Side-chain replacements in a minibinder against a DUF4429 domain-containing protein

An arginine in a loop of the target, a DUF4429 domain-containing protein, offers a positive charge beside a patch of largely nonpolar side chains. The binder facing this site is a helical protein of 63 residues. All structures and outcomes described here are computed predictions, and none comes from an experiment.

Target sequence: MAEVIAAQGRNGHVSFDGKTVTITREGFAARISHGRGEKSIPLRQIAAVQMKPVSLMTTGFIQFTVPGEISSKTQKGGRGLDAAADENAVLFLKKQEPEFIALGAAIKSALAEL

Starting binder sequence: NHLSPFMRLYLIDNALRVWATSKLRTGKLTKEQIGQELKQIKDEFKKSANAAIPDEVAEEVLN

Structure prediction before any mutation:
Amino acid sequence: MAEVIAAQGRNGHVSFDGKTVTITREGFAARISHGRGEKSIPLRQIAAVQMKPVSLMTTGFIQFTVPGEISSKTQKGGRGLDAAADENAVLFLKKQEPEFIALGAAIKSALAEL
Amino acid sequence: NHLSPFMRLYLIDNALRVWATSKLRTGKLTKEQIGQELKQIKDEFKKSANAAIPDEVAEEVLN
């Protein structure tokens, strides 16, 4: 019965109902991934939320770190994403960013209350 | 260390942003000419097995 906060990104849709983060990929996002799908991540399984805002030189993203999915081959430099976490990351554009900021804040706030 | 399809999209987006921003700031090409070059790049990516083309990124940078 909790309110759902959602954001449509470049390669996926993310929603949060207070207990579960749901990532959905359809259309273009499904074609470049592994088909249409929905991945649900219970809030309790999220160890970290990373957010990189859109800049002149970079597309923005949100990424959820889930223990046991973290790759030992962490890429370095300016990429900002771990390869093993691709399923848990969504890219967003400037016009989409306000929704992701609100979504990220809600998730981070909920994590702080655990 | 081959990049995943997801990371490839991120890096392609970023490369296009840098390229387009540089062309716009120099003033040597019009938006129309930059759009034509982007269309050619997009068409080449469609011919290769590699390419999800970041049309929305190009539009964002140009507008």

In the starting model, binder helix 1 supplies most of the interface. Its F6 and Y10 lie against target L91, its D13 forms a salt bridge with that arginine, target R10, and its N14 and R17 hydrogen-bond to target T59. Helix 3 reaches target F28, R10, L93 and K94. Each trial makes replacements in the working design, meaning the best binder so far, and is judged against it.

1. The first trial makes L3V/F6Y/L9N. Binder L3 has no steady partner, F6 rests against target L81, D86, A89 and L91, and L9 against target R10, N11, F28, I32 and L91. The predicted verdict is that the set destabilizes binding. The variant cannot be placed reliably on the target. Added polarity at two partly nonpolar contacts may be responsible.

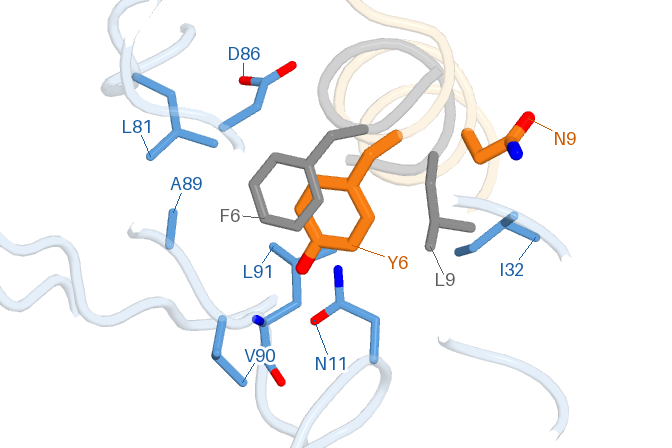
F6Y and L9N overlaid on the earlier pose near target I32, L81 and L91, with old side chains gray, new ones orange and target residues blue. The close-ups each come from a single predicted structure, whose polar contacts are dashed; the description keeps to bonds found in a majority of the models.

2. M7V/L9D/Y10D alters helix 1, where M7 touches target L81, L9 lies by target F28 and I32, and Y10 covers target F61 and L91. With these replacements, affinity is expected to decrease. No dependable complex emerges. Trading an aromatic ring for a carboxylate against nonpolar residues is a plausible cost, although it is not tested alone.

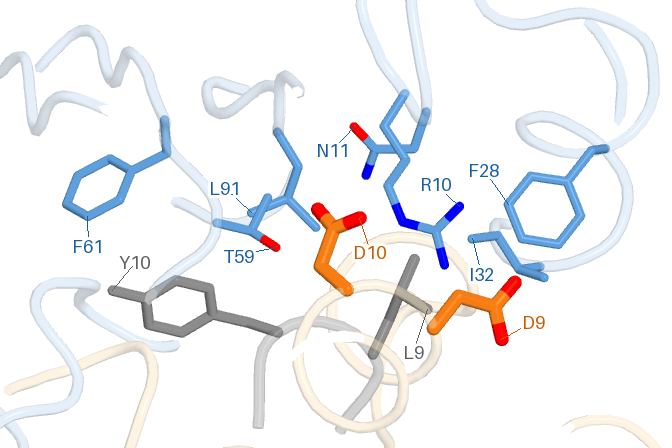
Y10D and L9D overlaid on the earlier pose near target R10, F28, F61 and L91.

3. In M7K/R25Q/E60Q, the original M7 contacts target L81, R25 grazes target L56, and E60 meets target L93 and hydrogen-bonds to the backbone of target K94. Carrying this set, the binder is predicted to bind worse than the working design. Its position is uncertain, so the contacts cannot show which replacement matters.

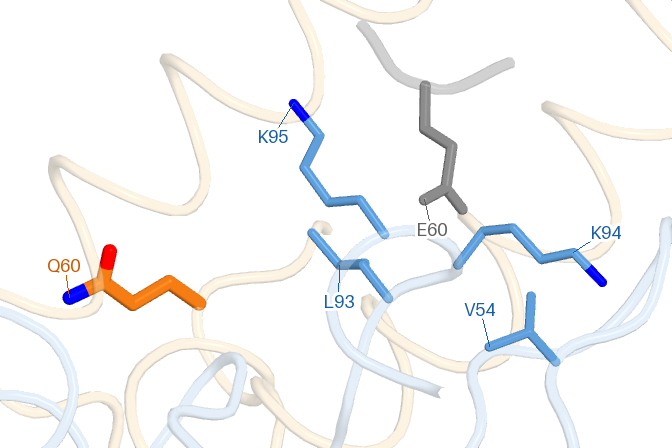
E60Q overlaid on the earlier pose near target L93, K94 and K95.

4. L9D/K23A replaces the leucine beside target F28, I32 and L91, along with a helix 1 lysine that has no steady contact. The modelled association is disfavored relative to the working design. No clear binding geometry results. Loss of the leucine's packing seems the likelier cause, since only that residue sits in the interface.

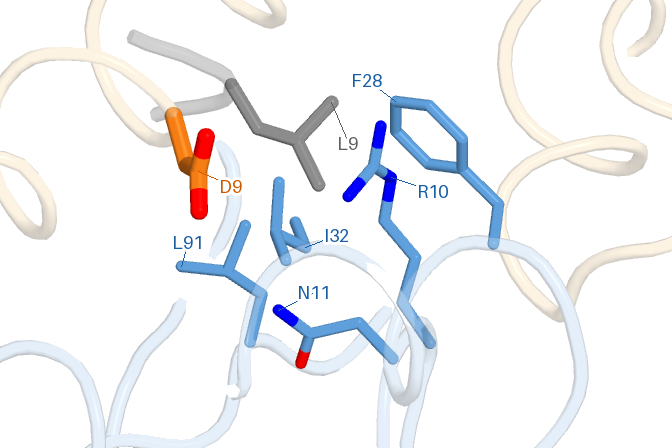
L9D with target R10, N11, F28, I32 and L91.

5. V18K/P54L changes a helix 1 valine touching target M57 and a helix 3 proline that brushes target R10. The computed outcome is a loss of binding. The new contacts are unresolved. Lysine may suit the methionine poorly, or removing proline may alter helix 3.

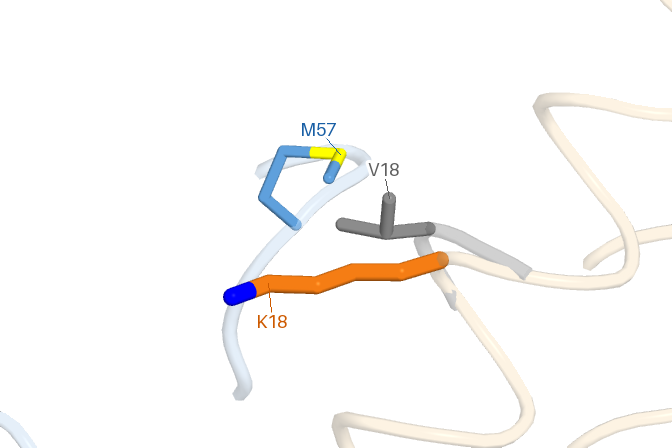
V18K beside target M57.

6. T21V/A52D involves T21 of helix 1, against target L56, and A52 of helix 3, against target F28. The pair is predicted to strengthen binding, and it is carried forward. V21 touches both target L56 and M57, while D52 keeps target F28 and hydrogen-bonds through its own backbone to target R10. Binder R17 gains a hydrogen bond to the target S55 backbone and P54 settles against target R10, but binder E56 loses its salt bridge to that arginine. Exchanging threonine's hydroxyl for a methyl plausibly suits the nonpolar side chains of the target loop, though either replacement could supply the gain.

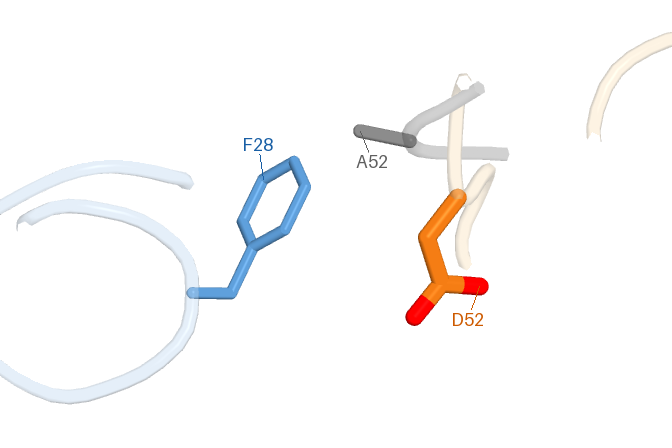
A52D beside target F28, with the old binder overlaid on the new pose.

7. P5N/D13N replaces a proline that skims target I32, S33 and D86, and the aspartate that pairs with target R10 and hydrogen-bonds to target T59. The change is predicted to be strongly destabilizing for binding. No reliable placement is found. Asparagine has aspartate's size without its charge, suggesting a lost salt bridge, though the proline may also matter at the start of helix 1.

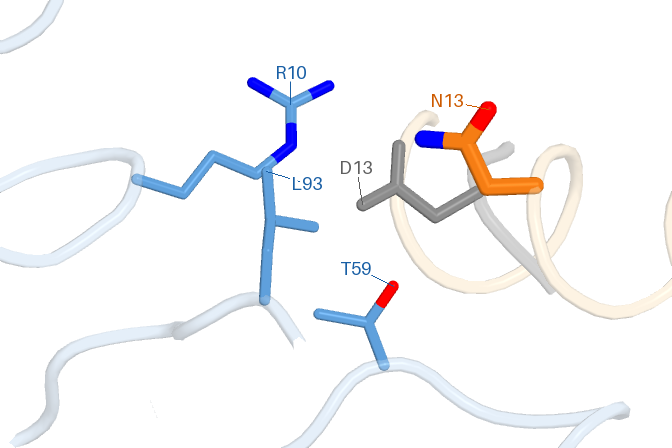
D13N overlaid on the earlier pose near target R10, T59 and L93.

8. R17Y/V21I acts where binder R17 runs along target residues 56 to 59, hydrogen-bonding to target S55 and T59, and V21 meets target L56 and M57. Affinity is expected to fall sharply. The model leaves the complex undefined. A rigid tyrosine probably cannot reproduce arginine's hydrogen bonds, and isoleucine may add crowding.

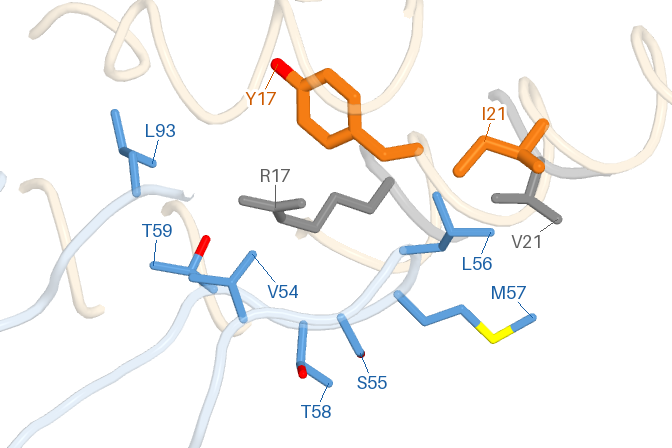
R17Y and V21I overlaid on the earlier pose near target S55, L56, M57 and T59.

9. N14S/V57E changes the asparagine that touches target T58 and bonds to the target T59 backbone, plus a helix 3 valine in light contact with target L93. This binder is predicted to bind far worse than the working design. Its orientation is unsettled. Serine may be too short for the backbone bond, and glutamate may be unwelcome near leucine.

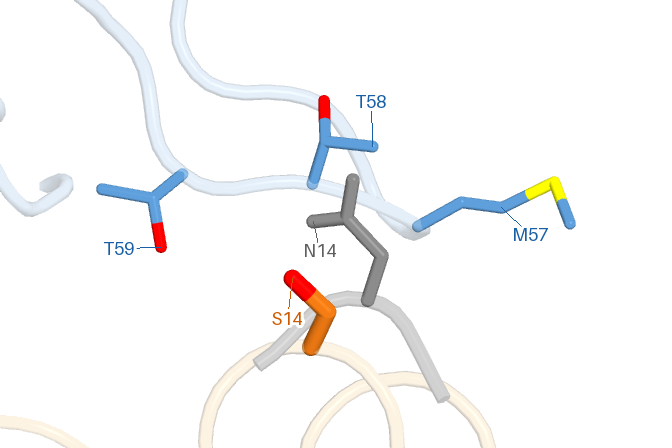
N14S with target M57, T58 and T59.

10. In L9D/F45Q/P54L, binder L9 initially lies against target F28, I32 and L91, F45 of helix 3 has no steady partner, and P54 contacts target R10. The modelled association is strongly favored, and the variant becomes the working design. D9 only grazes target R10, N11 and L91, Q45 grazes target R10, and L54 makes no lasting contact. The binder as a whole shifts, however. Its A49 meets target R10, and its D52 leaves target F28 to touch target L93 and form a salt bridge with target K95. Binder E60 gives up target L93 and the target K94 backbone. Because L9D and P54L both appeared in losing variants, the gain probably depends on context, perhaps on Q45 or on D52 being available to anchor the new position.

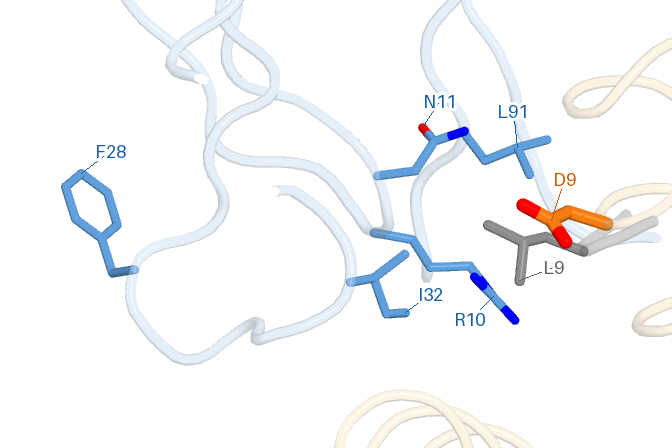
L9D with target R10, N11, F28, I32 and L91.

11. L11I/K46M/E60K replaces two residues without steady target contacts, in helices 1 and 3, and E60, which now rests on target L56. The predicted outcome is a loss of binding. K60 still touches target L56, and I11 and M46 remain off the interface, so the contacts do not explain the result.

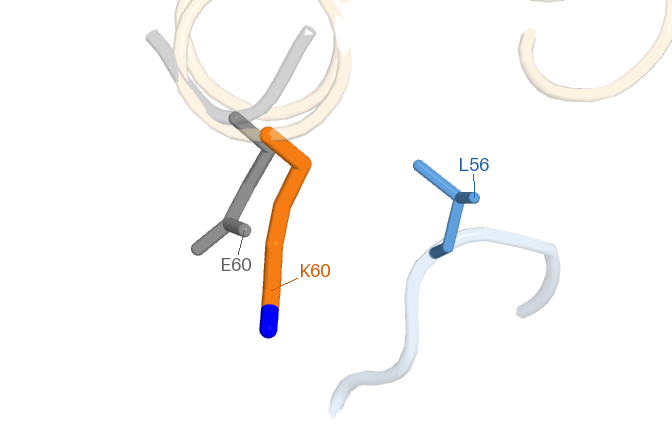
E60K beside target L56.

12. K46M/E60K repeats the two helix 3 replacements, of which only position 60 touches the target, at L56. The pair leaves computed binding about as it is and is not kept. K60 retains the contact, perhaps because lysine, like glutamate, offers methylene groups. Comparison with trial 11 implicates L11I in that loss, possibly because a beta-branched side chain disturbs helix 1.

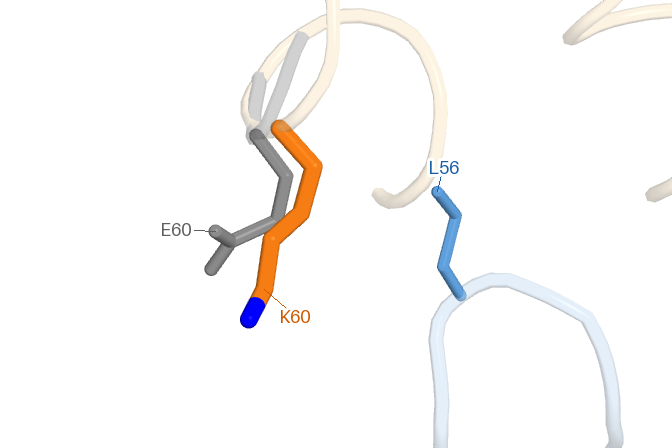
E60K next to target L56.

13. G35F/E60K combines the same replacement beside target L56 with one at a helix 2 glycine outside the interface. The predicted verdict is strong destabilization of binding. No trustworthy complex is obtained. Since E60K is tolerated in trial 12, suspicion falls on G35F, whose large ring may disrupt the binder's own packing.

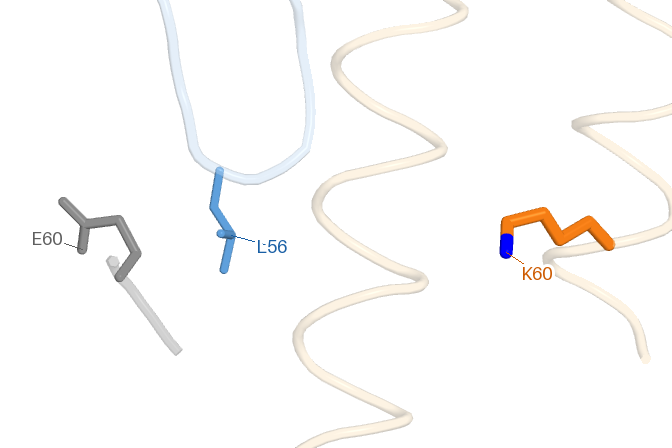
E60K overlaid on the earlier pose near target L56.

14. H2N/E56D alters a loop histidine with no steady partner and the helix 3 glutamate that lies against target L93 and K94, bonding to the latter's backbone. Affinity is expected to drop substantially. Yet D56 keeps those interactions and N2 gains none. A shorter side chain might make them less comfortably, but the contacts themselves give no explanation.

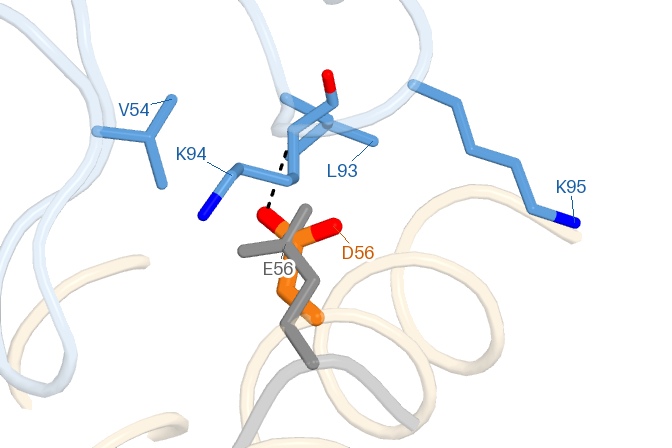
E56D with target V54, L93, K94 and K95.

15. F6W/N14L/D43I changes F6, nestled among target F61, D86, A89 and L91, together with N14, bonded to the target T59 backbone, and a loop aspartate off the interface. Carrying these, the binder is predicted to bind far worse. It has no well-defined placement. Tryptophan may be too bulky, and leucine's side chain cannot hydrogen-bond.

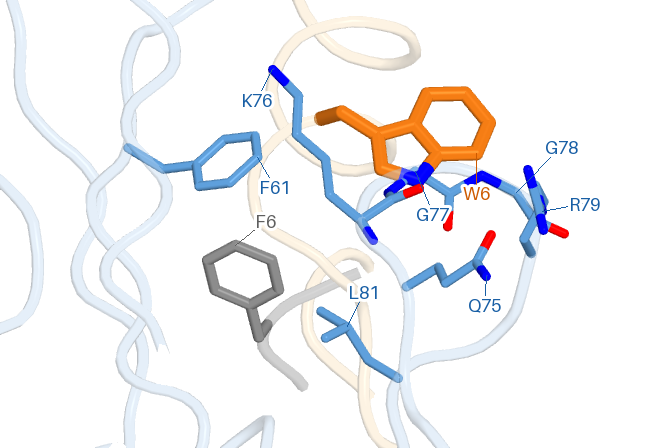
F6W overlaid on the earlier pose near target F61, R79 and L81.

16. R17M/V21A/I53V affects the arginine bonded to target S55 and T59, the valine on target L56 and M57, and a helix 3 isoleucine on target L93. The modelled association is heavily disfavored. New contacts cannot be assigned. Methionine, like tyrosine earlier, lacks the guanidinium group that probably secures the target loop, and the two smaller side chains offer less packing surface.

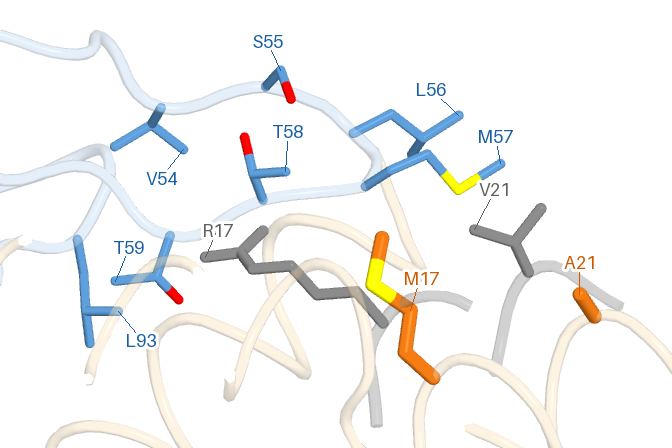
R17M and V21A overlaid on the earlier pose near target S55, L56, M57 and T59.

17. K23A/K46M removes lysines from helices 1 and 3, neither in steady contact with the target. The computed outcome is no real change in binding, and the working design stays. The new residues also make no contact, while binder D9 gains packing against target R10 and D13 loses it. These lysines appear to contribute little to recognition.

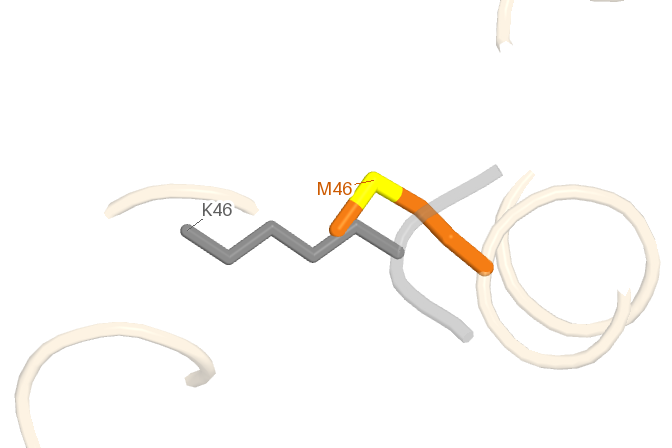
K46M, with no target residue close enough to be drawn.

18. D13E/E56I replaces the aspartate engaging target R10 and T59 and the glutamate engaging target L93 and K94. The pair is predicted to weaken binding greatly. The variant finds no reliable position. E13 keeps the charge but may be too long for the local geometry, while isoleucine has no polar group for the target K94 backbone; either could account for the loss.

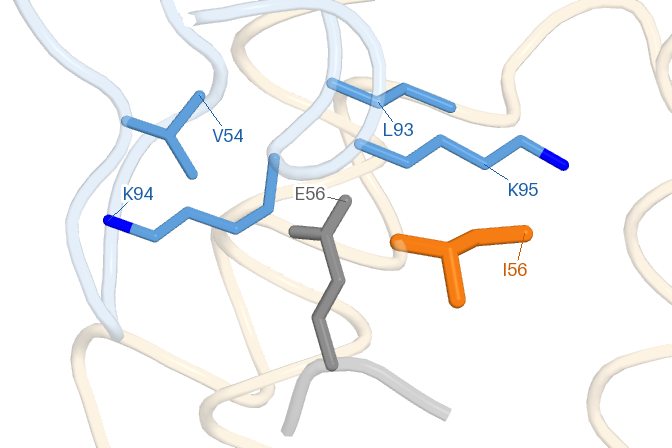
E56I overlaid on the earlier pose near target L93, K94 and K95.

19. Y10D/V21K/I53L changes binder Y10, on target T59, F61 and L91, binder V21, on target L56 and M57, and binder I53, on target L93. The set is predicted to be severely destabilizing for binding. The bound arrangement is uncertain. Placing charges against two largely nonpolar patches is a likely cause, consistent with the loss that accompanies Y10D in trial 2.

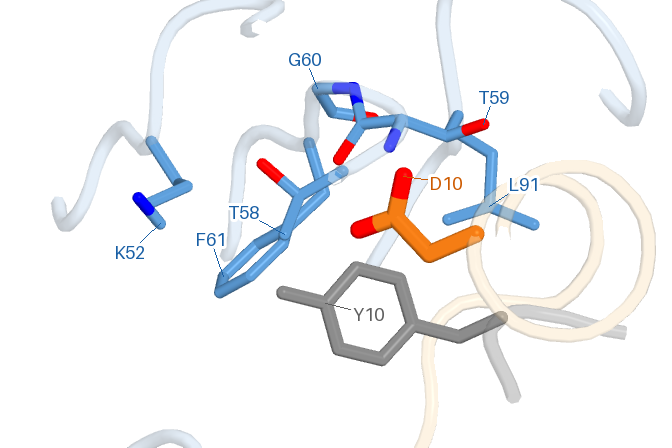
Y10D overlaid on the earlier pose near target T59, F61 and L91.

The best design overall is that of trial 10, which carries L9D/T21V/F45Q/A52D/P54L relative to the start. It is predicted to bind far better than the starting binder, and its interface is modelled with confidence.

Final binder sequence: NHLSPFMRDYLIDNALRVWAVSKLRTGKLTKEQIGQELKQIKDEQKKSANADILDEVAEEVLN

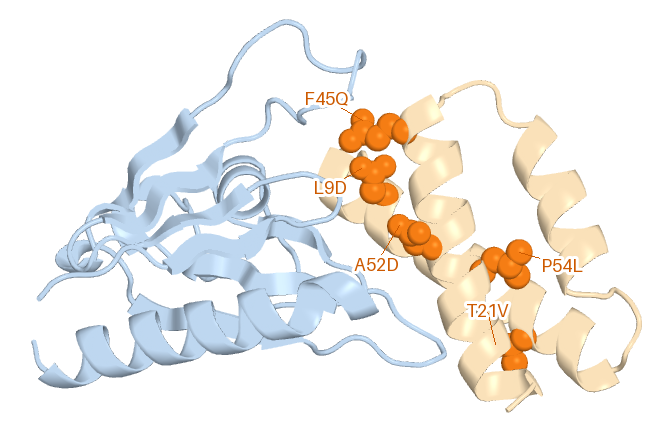
The whole final complex, with the target pale blue, the binder pale orange and side chains that differ from the start as orange spheres.

Against this target, the predictions favor a first helix with a polar center and nonpolar flanks. At one end, aromatic F6 and Y10 cover target F61 and L91, and at the other, compact V21 meets target L56 and M57. Between them, a short acid at 13 pairs with target R10, an amide at 14 bonds to the target T59 backbone, and arginine at 17 bonds to target S55 and T59. On helix 3, the favored arrangement has an acid at 52 for target K95, isoleucine at 53 for target L93, and glutamate at 56 for the target K94 backbone. Binder positions 23, 46 and 60 appear more tolerant, and aspartate at 9 is favored only in the combination that shifts the binder.

Because the replacements come in groups, these individual preferences remain inferences. The predictions argue against charges at binder positions 10 and 21, against altering the hydrogen-bonding side chains at 13, 14, 17 and 56, and against beta-branching at 11 or bulk at 35, even though these last two positions make no steady contact with the target.